# Side-chain recognition between a minibinder and a DUF2019 domain

The target is a DUF2019 domain-containing protein.

Target sequence: MTRTISDKPTGALVAALVEYEEQRRLAIRREDTPAANRLYDKTVPILKELVLREPEGRDALEALLQHSSAFVRLSAAAKVLGWAPNKAIPVLGRLYTEDLKPAYSLAESGDVRLTAKELLYRHFGIRSFNPNHLIEPLKAYGIDWPYRPHFDR

Starting binder sequence: SRYSSRRQVFGLAETLTDPHVPPEDFTPDQREFVEAFRKYYELARKKNEAEDVDPEELDALWKEFAKKGRALSKEDIAAKQ

Predicted structure:
């Protein structure tokens, strides 16, 4: 490898992240798990570098919270949660609650929703598998988290 | 993170337990999947809460749940192509 991630300009890292997330989405759609995971592994060091670039990389991640791709918004929100939860939490809440069809398959939609839920669980310290435990914390962020009766005993 | 057949099945459960979709709109296969998930989840929840559960029963419920999930996923892929 003739170039490291640290040597690339922020704009190039953002473009690579967006491209890898799109290709990961398509791999998930076709259930190509090895490809999806190779692409995920390419996003990890890019996201890490952007987080380390203050303010330029962090500003870029915050801008990606508005990206048209649910997968890009999710990856950005996962990182922004670490320094600006008031910006990331509404994005994660909307990713869980919004209707992603018909643009996203069941597999894609499921991955996005499951990941958003897991990130919110970690942030709020929720140890139960019951998603209804997010209803009260998310009210403060203006999110009507849906009651899911299948998860109550 | 990483994608897996296990995450695929749980992702389907996240989508198909959305309360904005009335149960009467589900296909018979979708209803069977949701019921298999509920049986699995009830026992998995008890194990997570440190109750005694029969590991063979939990494994059998997992296998049935996962089998139905993979079948639904294949149908969705075929419909999208």
């Amino acid at each position: 490898m003739t170039r490291t991630i640290s040597d690339k300009p922020t704009g190039a890292l953002v473009a690579a992240l967006v491209e890898y997330e799109e290709q990961r989405r398509l791999a998930i759609r076709r259930e190509d798990t090895p490809a999806a995971n190779r692409l995920y592994d390419k996003t990890v060091p890019i996201l890490k570098e952007l987080v380390l670039r203050e303010p330029e990389g962090r500003d870029a991640l915050e801008a990606l919270l508005q990206h048209s791709s649910a997968f890009v918004r999710l990856s950005a929100a996962a990182k922004v949660l670490g320094w600006a939860p008031n910006k990331a939490i509404p994005v994660l809440g909307r990713l869980y609650t919004e209707d992603l069809k018909p643009a996203y398959s069941l597999a894609e939609s499921g991955d996005v929703r499951l990941t958003a839920k897991e990130l919110l669980y970690r942030h709020f310290g929720i140890r139960s598998f019951n998603p209804n435990h997010l209803i009260e914390p998310l009210k403060a962020y203006g999110i009507d988290w849906p009651y899911r009766p299948h998860f109550d005993r | 993170s990483r994608y897996s057949s296990r995450r695929q099945v749980f992702g389907l459960a996240e989508t198909l337990t959305d309360p904005h979709v009335p149960p009467e709109d589900f296909t018979p296969d979708q209803r069977e999947f949701v019921e298999a998930f509920r049986k699995y989840y009830e026992l998995a929840r008890k194990k997570n809460e440190a109750e005694d559960v029969d590991p063979e029963e939990l494994d059998a419920l997992w296998k049935e749940f996962a089998k139905k999930g993979r079948a639904l996923s294949k149908e969705d892929i075929a419909a999208k192509q």

All structures and binding effects described here are computed, and none has been tested experimentally.

## Trial 1: S1D+Y3Q

In the binder's opening loop, Ser1 grazes target Tyr40, while Tyr3 rests against target Ile28, Thr33 and Asp111. With S1D+Y3Q, the binder is predicted to hold the target about as firmly, and the starting design remains the current lead.

Gln3 keeps the Ile28 contact and hydrogen-bonds to Asp111, perhaps offsetting the lost ring and the like charges of Asp1 and target Glu118.

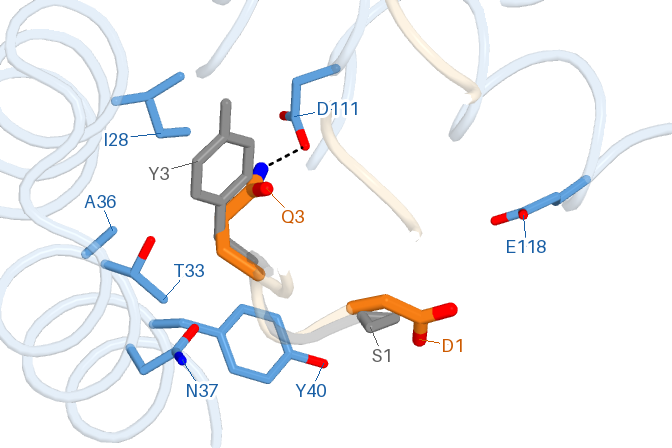
S1D+Y3Q near target Ile28, Asp111 and Glu118, with old side chains gray, new ones orange and target residues blue. Each close-up shows one of several predicted models, with close polar atoms joined by dashes; the description keeps to bonds found in a majority of the models.

## Trial 2: V34H+K80Y

Binder Val34, in helix 2, lies against target His150, and Lys80, in helix 3, skims target Pro102 and Ser105. In a word, the prediction for V34H+K80Y is worse, and the pair is dropped.

His34 adds a hydrogen bond to His150, while Tyr80 scarcely reaches target Lys101. The new bond may not repay the cost of stripping water from a polar group.

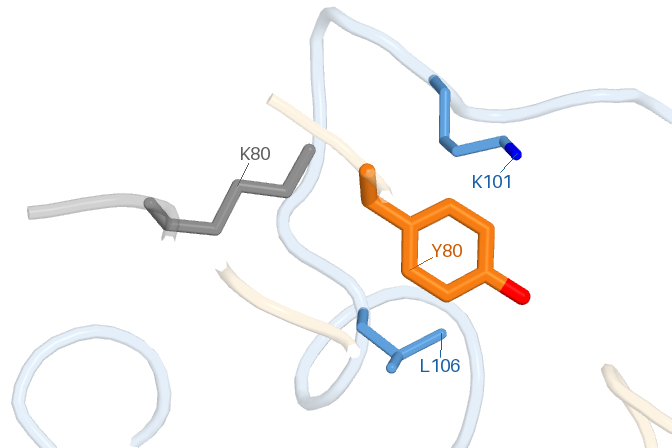
K80Y beside target Lys101 and Leu106, with the old binder laid onto the new pose.

## Trial 3: D18S+R38W

Asp18, in the loop after binder helix 1, forms a salt bridge with target Arg113, and Arg38, in helix 2, brushes target His150. For the D18S+R38W variant, the modeled interface binds far better, making it the current lead.

Trp38 settles against target His150 and Phe151. Ser18 gives up the salt bridge, while nearby binder His20 gains hydrogen bonds to the backbone of target Thr97 and Glu98. Aromatic packing and a better seated loop could both contribute.

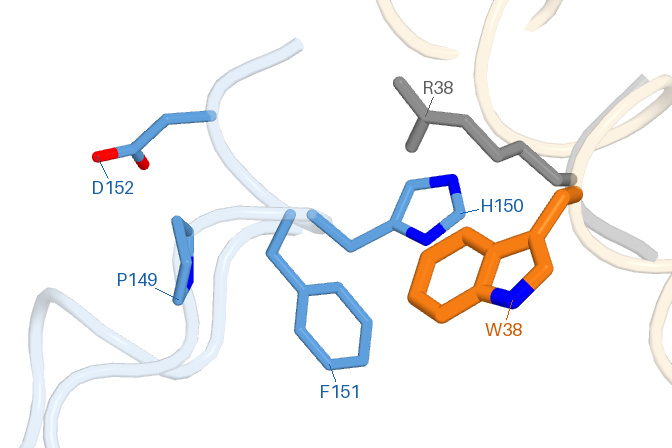
R38W beside target His150 and Phe151.

## Trial 4: S1T+F10V

Binder Ser1 lightly touches target Tyr40 and Glu118, as Phe10 in helix 1 does target Leu114. S1T+F10V leaves an about equally good binder in the prediction and is not retained.

Thr1 stays peripheral. Val10 sits against Leu114, but binder Glu14 loses its hydrogen bond to target Tyr96, so gains and losses may cancel.

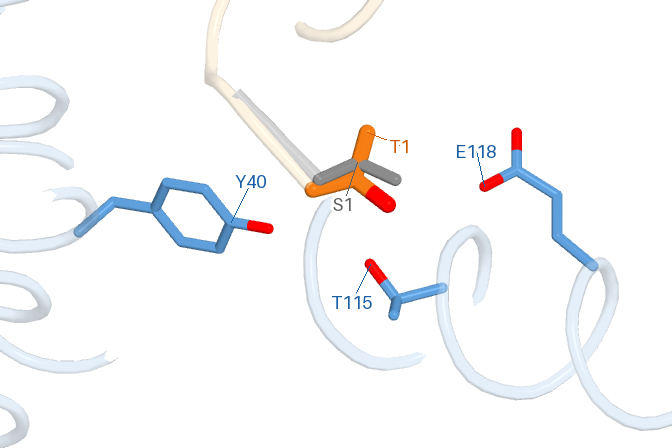
S1T near target Tyr40, Thr115 and Glu118.

## Trial 5: H20N+W38R

The binder's loop residue His20 hydrogen-bonds to the backbone of target Thr97, Glu98 and Asp99, and Trp38 covers target His150 and Phe151. With H20N+W38R, the binder is expected to hold the target less firmly, so the current lead stands.

Asn20 bonds only to Thr97, and Arg38 keeps His150 but loses Phe151. Either reduction could explain the decline.

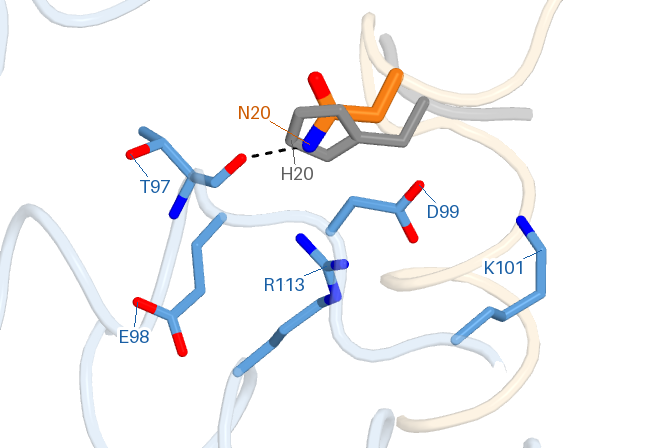
H20N beside target Thr97, Glu98 and Asp99.

## Trial 6: T15N+W38S

Thr15, in binder helix 1, touches target Ser109 and bonds to the backbone of Gly110 beside it; Trp38 lies on target His150 and Phe151. The computed verdict on T15N+W38S is worse, and neither mutation is kept.

Asn15 hydrogen-bonds to target Leu106, Ser109 and Arg113, and Ser38 to His150. This trial and the previous one both remove the ring at position 38, suggesting that polar contacts substitute poorly for its broad surface.

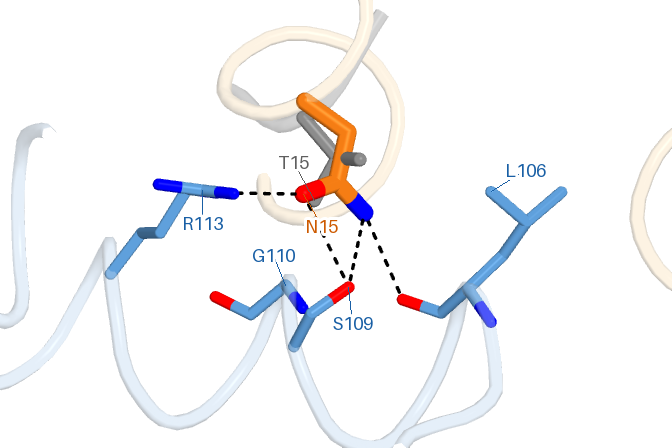
T15N among target Leu106, Ser109, Gly110 and Arg113.

## Trial 7: G11L+S18D

Gly11, in binder helix 1, makes glancing contact with target Gly110 and Leu114, as Ser18 does with target Arg113 and Arg148. The G11L+S18D interface is predicted to bind far worse, and the variant is discarded.

Asp18 restores the Arg113 salt bridge. Leu11 presses on target Gly110 and Asp111, while binder Leu12 loses target Leu106. Leucine may wedge apart helices that glycine lets approach closely, although the reversal at position 18 may share the blame.

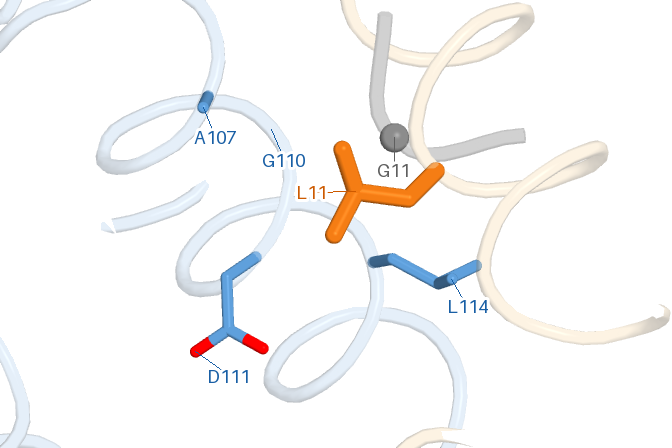
G11L facing target Ala107, Gly110, Asp111 and Leu114.

## Trial 8: Q8M+K80N

Gln8, in binder helix 1, hydrogen-bonds to target Glu31, whereas Lys80 has no lasting partner. Q8M+K80N yields a stronger predicted binder, which becomes the current lead.

Met8 largely lets go of Glu31, and Asn80 fits against target Arg29 and Ser105. Binder Leu12, Thr15 and Asp76 also gain contacts. Removing a positive charge near Arg29 may help helix 3 settle, but neither mutation is tested alone.

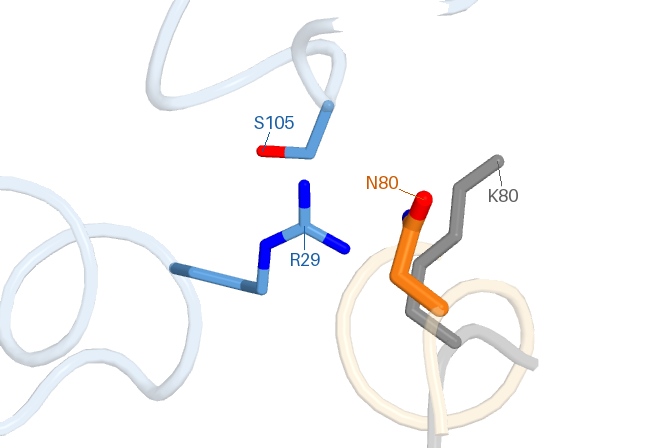
K80N with target Arg29 and Ser105.

## Trial 9: R7E+Y41F

Arg7, in binder helix 1, forms salt bridges with target Asp111 and Glu118, hydrogen-bonds to target Thr115 and lies along target Leu114. Tyr41, in helix 2, touches target Phe151 and bonds to its backbone. In a word, R7E+Y41F is modeled as worse, and it is set aside.

Glu7 loses the arginine's contacts and brings negative charge near Glu118. Phe41 touches target Phe129 and Phe151 but lacks the bonding hydroxyl. Charge reversal at an acidic patch seems the likelier cause.

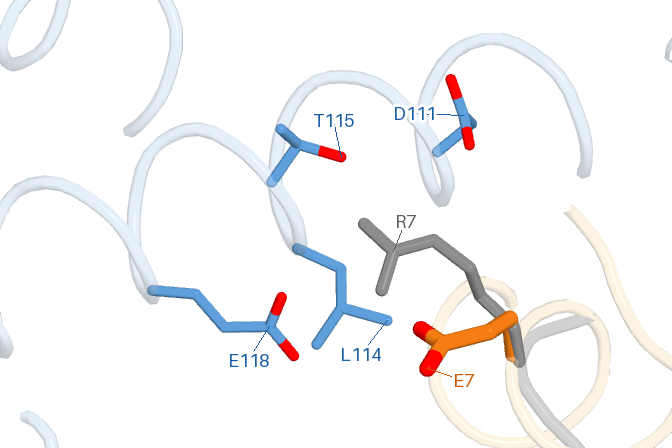
R7E opposite target Asp111, Leu114, Thr115 and Glu118.

## Trial 10: T15L+H20G

Binder Thr15 hydrogen-bonds to target Leu106, Ser109 and Gly110, and His20 grips the target backbone from Thr97 to Asp99. With T15L+H20G, the binder is predicted to hold on about as firmly, leaving the current lead unchanged.

Gly20 abandons that grip, but Leu15 nestles against target Leu106, Ser109 and Arg113, and binder Ser18 bonds to Arg113. These gains may compensate, or the lost bonds may be worth little.

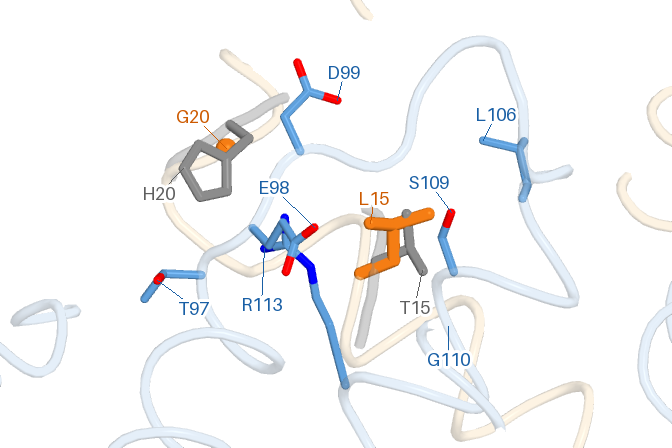
T15L+H20G near target Thr97, Asp99, Leu106 and Arg113.

## Trial 11: R2E+L12V

Arg2, in the binder's opening loop, lies on target Asn37 and Tyr40 and pairs with target Asp41. Leu12, in helix 1, contacts target Leu106 and Ala107. R2E+L12V leaves a weaker binder by computation and is not adopted.

Glu2 retains only Asn37, and Val12 only Leu106. The missing salt bridge and the reduced nonpolar contact are both plausible costs.

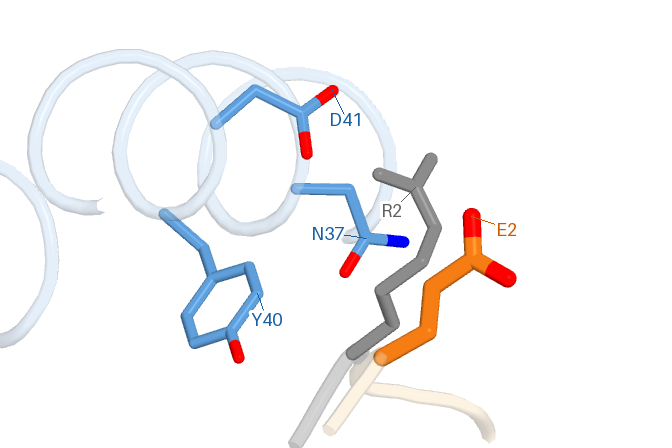
R2E beside target Asn37, Tyr40 and Asp41.

## Trial 12: R7M+N80S

Binder Arg7 bridges target Asp111 and Glu118, while Asn80 meets target Arg29 and Ser105. For the R7M+N80S variant, the modeled interface binds worse, so the current lead stays.

Met7 preserves the contact with target Leu114 but none of the polar ones, and Ser80 hardly reaches its neighbors. Together with trial 9, this suggests that position 7 needs its positive charge, though the shorter residue at 80 may also matter.

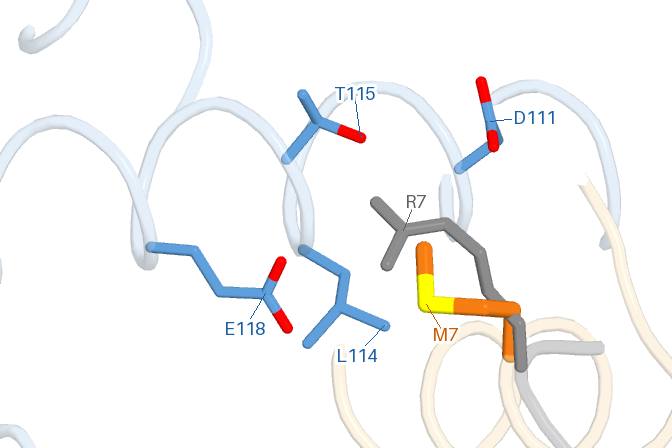
R7M facing target Asp111, Leu114 and Glu118.

## Trial 13: H20N+W38Y

Binder His20 follows the target backbone around Glu98, and Trp38 leans on target His150 and Phe151. The one-word prediction for H20N+W38Y is neutral, and the pair is not carried forward.

Asn20 bonds to target Thr97 and touches target Asp99, while Tyr38 keeps both aromatic partners. Trial 5 has the same H20N on an earlier lead, so its decline probably comes from losing the ring at 38.

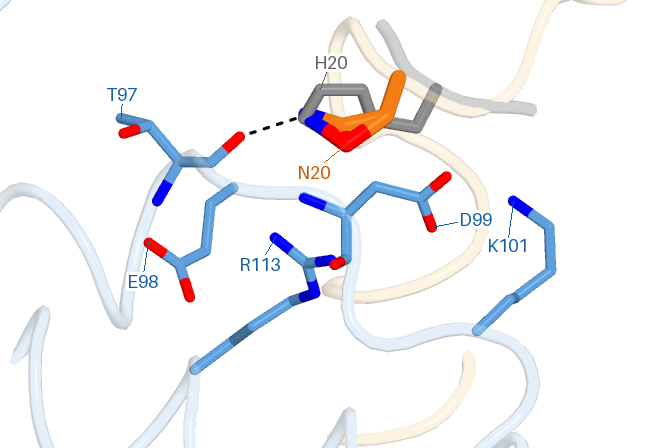
H20N near target Thr97, Asp99 and Lys101.

## Trial 14: V21Y+L72V

Binder loop residue Val21 just reaches target Lys101, and Leu72, in helix 3, makes no persistent target contact. V21Y+L72V gives a binder expected to be stronger, and it becomes the current lead.

Tyr21 lies against target Lys101 and Leu106, while Val72 only grazes Leu106. The ring plausibly covers the hydrocarbon portions of both side chains, though a contribution from Val72 cannot be excluded.

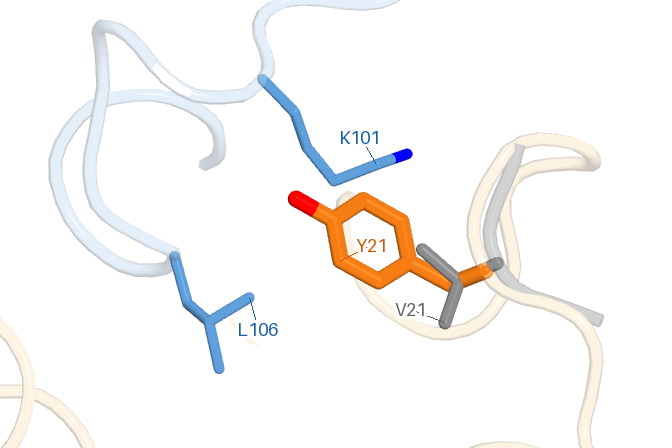
V21Y with target Lys101 and Leu106.

## Trial 15: R2E+D76N

Binder Arg2 pairs with target Asp41, and Asp76, in helix 3, hydrogen-bonds to the backbone of target Leu106 and Ala107. With R2E+D76N, the binder is predicted to hold the target less firmly, and both mutations are dropped.

Glu2 places a like charge near Asp41. Asn76 still touches Leu106 but loses the backbone bonds, perhaps because an amide accepts them less readily than a carboxylate. Either change could be costly.

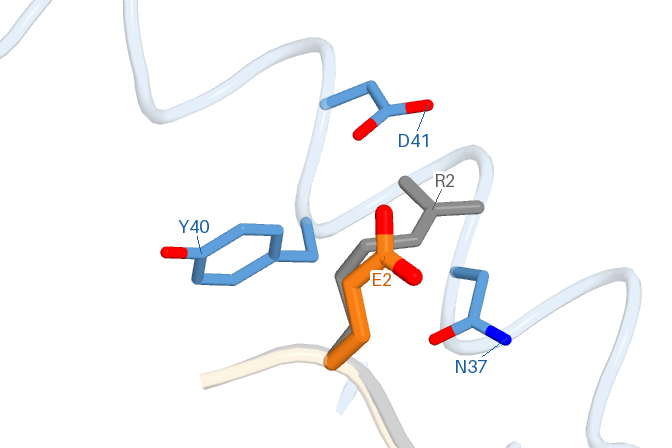
R2E near target Asn37, Tyr40 and Asp41.

## Trial 16: R2K+R45D

Binder Arg2 engages target Asn37, Tyr40 and Asp41, and Arg45, in helix 2, bonds to the backbone of target Arg153. The R2K+R45D interface is computed to bind much the same, so the current lead is retained.

Lys2 reproduces the arginine's contacts, suggesting that either cation serves. Asp45 forms a salt bridge with Arg153; the contacts do not explain why no clear gain follows.

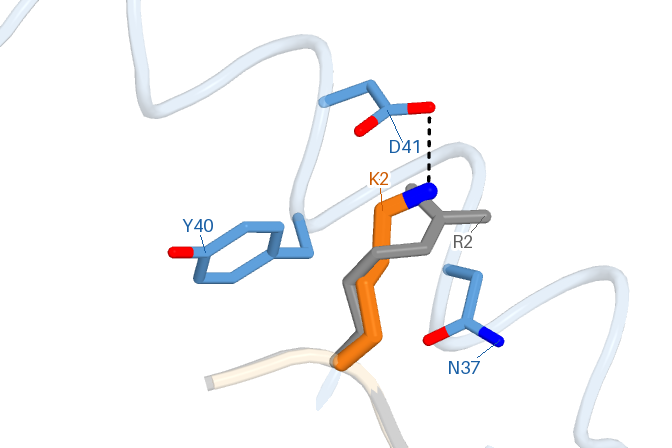
R2K beside target Asn37, Tyr40 and Asp41.

## The design with Q8M+D18S+V21Y+R38W+L72V+K80N

The best design overall comes from trial 14 and is predicted to bind far better than the start, with a confidently modeled interface.

Final sequence: SRYSSRRMVFGLAETLTSPHYPPEDFTPDQREFVEAFWKYYELARKKNEAEDVDPEELDALWKEFAKKGRAVSKEDIAANQ

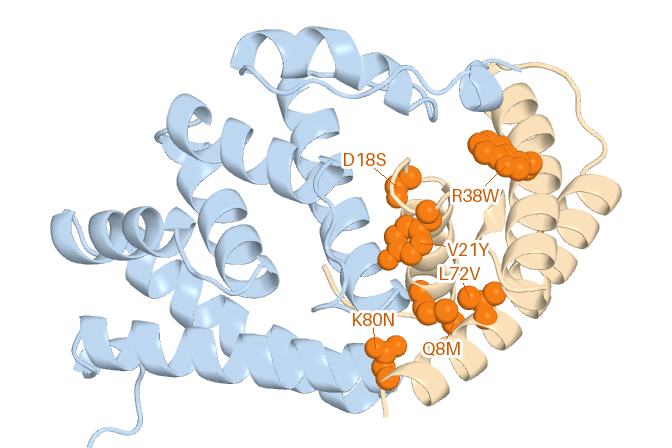
The final complex, with the target pale blue, the binder pale orange and side chains that differ from the start as orange spheres.

## What the target wants from a binder

Because the mutations come in pairs, preferences at single positions are inferences. The predictions favor cations opposite the target's acids: arginine at binder position 7 for Asp111 and Glu118, and arginine or lysine at 2 for Asp41. They also favor rings, with tryptophan or tyrosine at 38 against target His150 and Phe151, and tyrosine at 21 against target Lys101 and Leu106.

The favored binder has small residues at 11 and 18, aspartate at 76 for the target backbone, and asparagine at 80 beside target Arg29. Its Met8 and Val72 accompany gains but make little contact, and positions 1, 3, 10, 15, 20 and 45 appear more tolerant. The predictions argue against acids at 2 or 7, bulk at 11, and trading the ring at 38 for a nonaromatic polar side chain.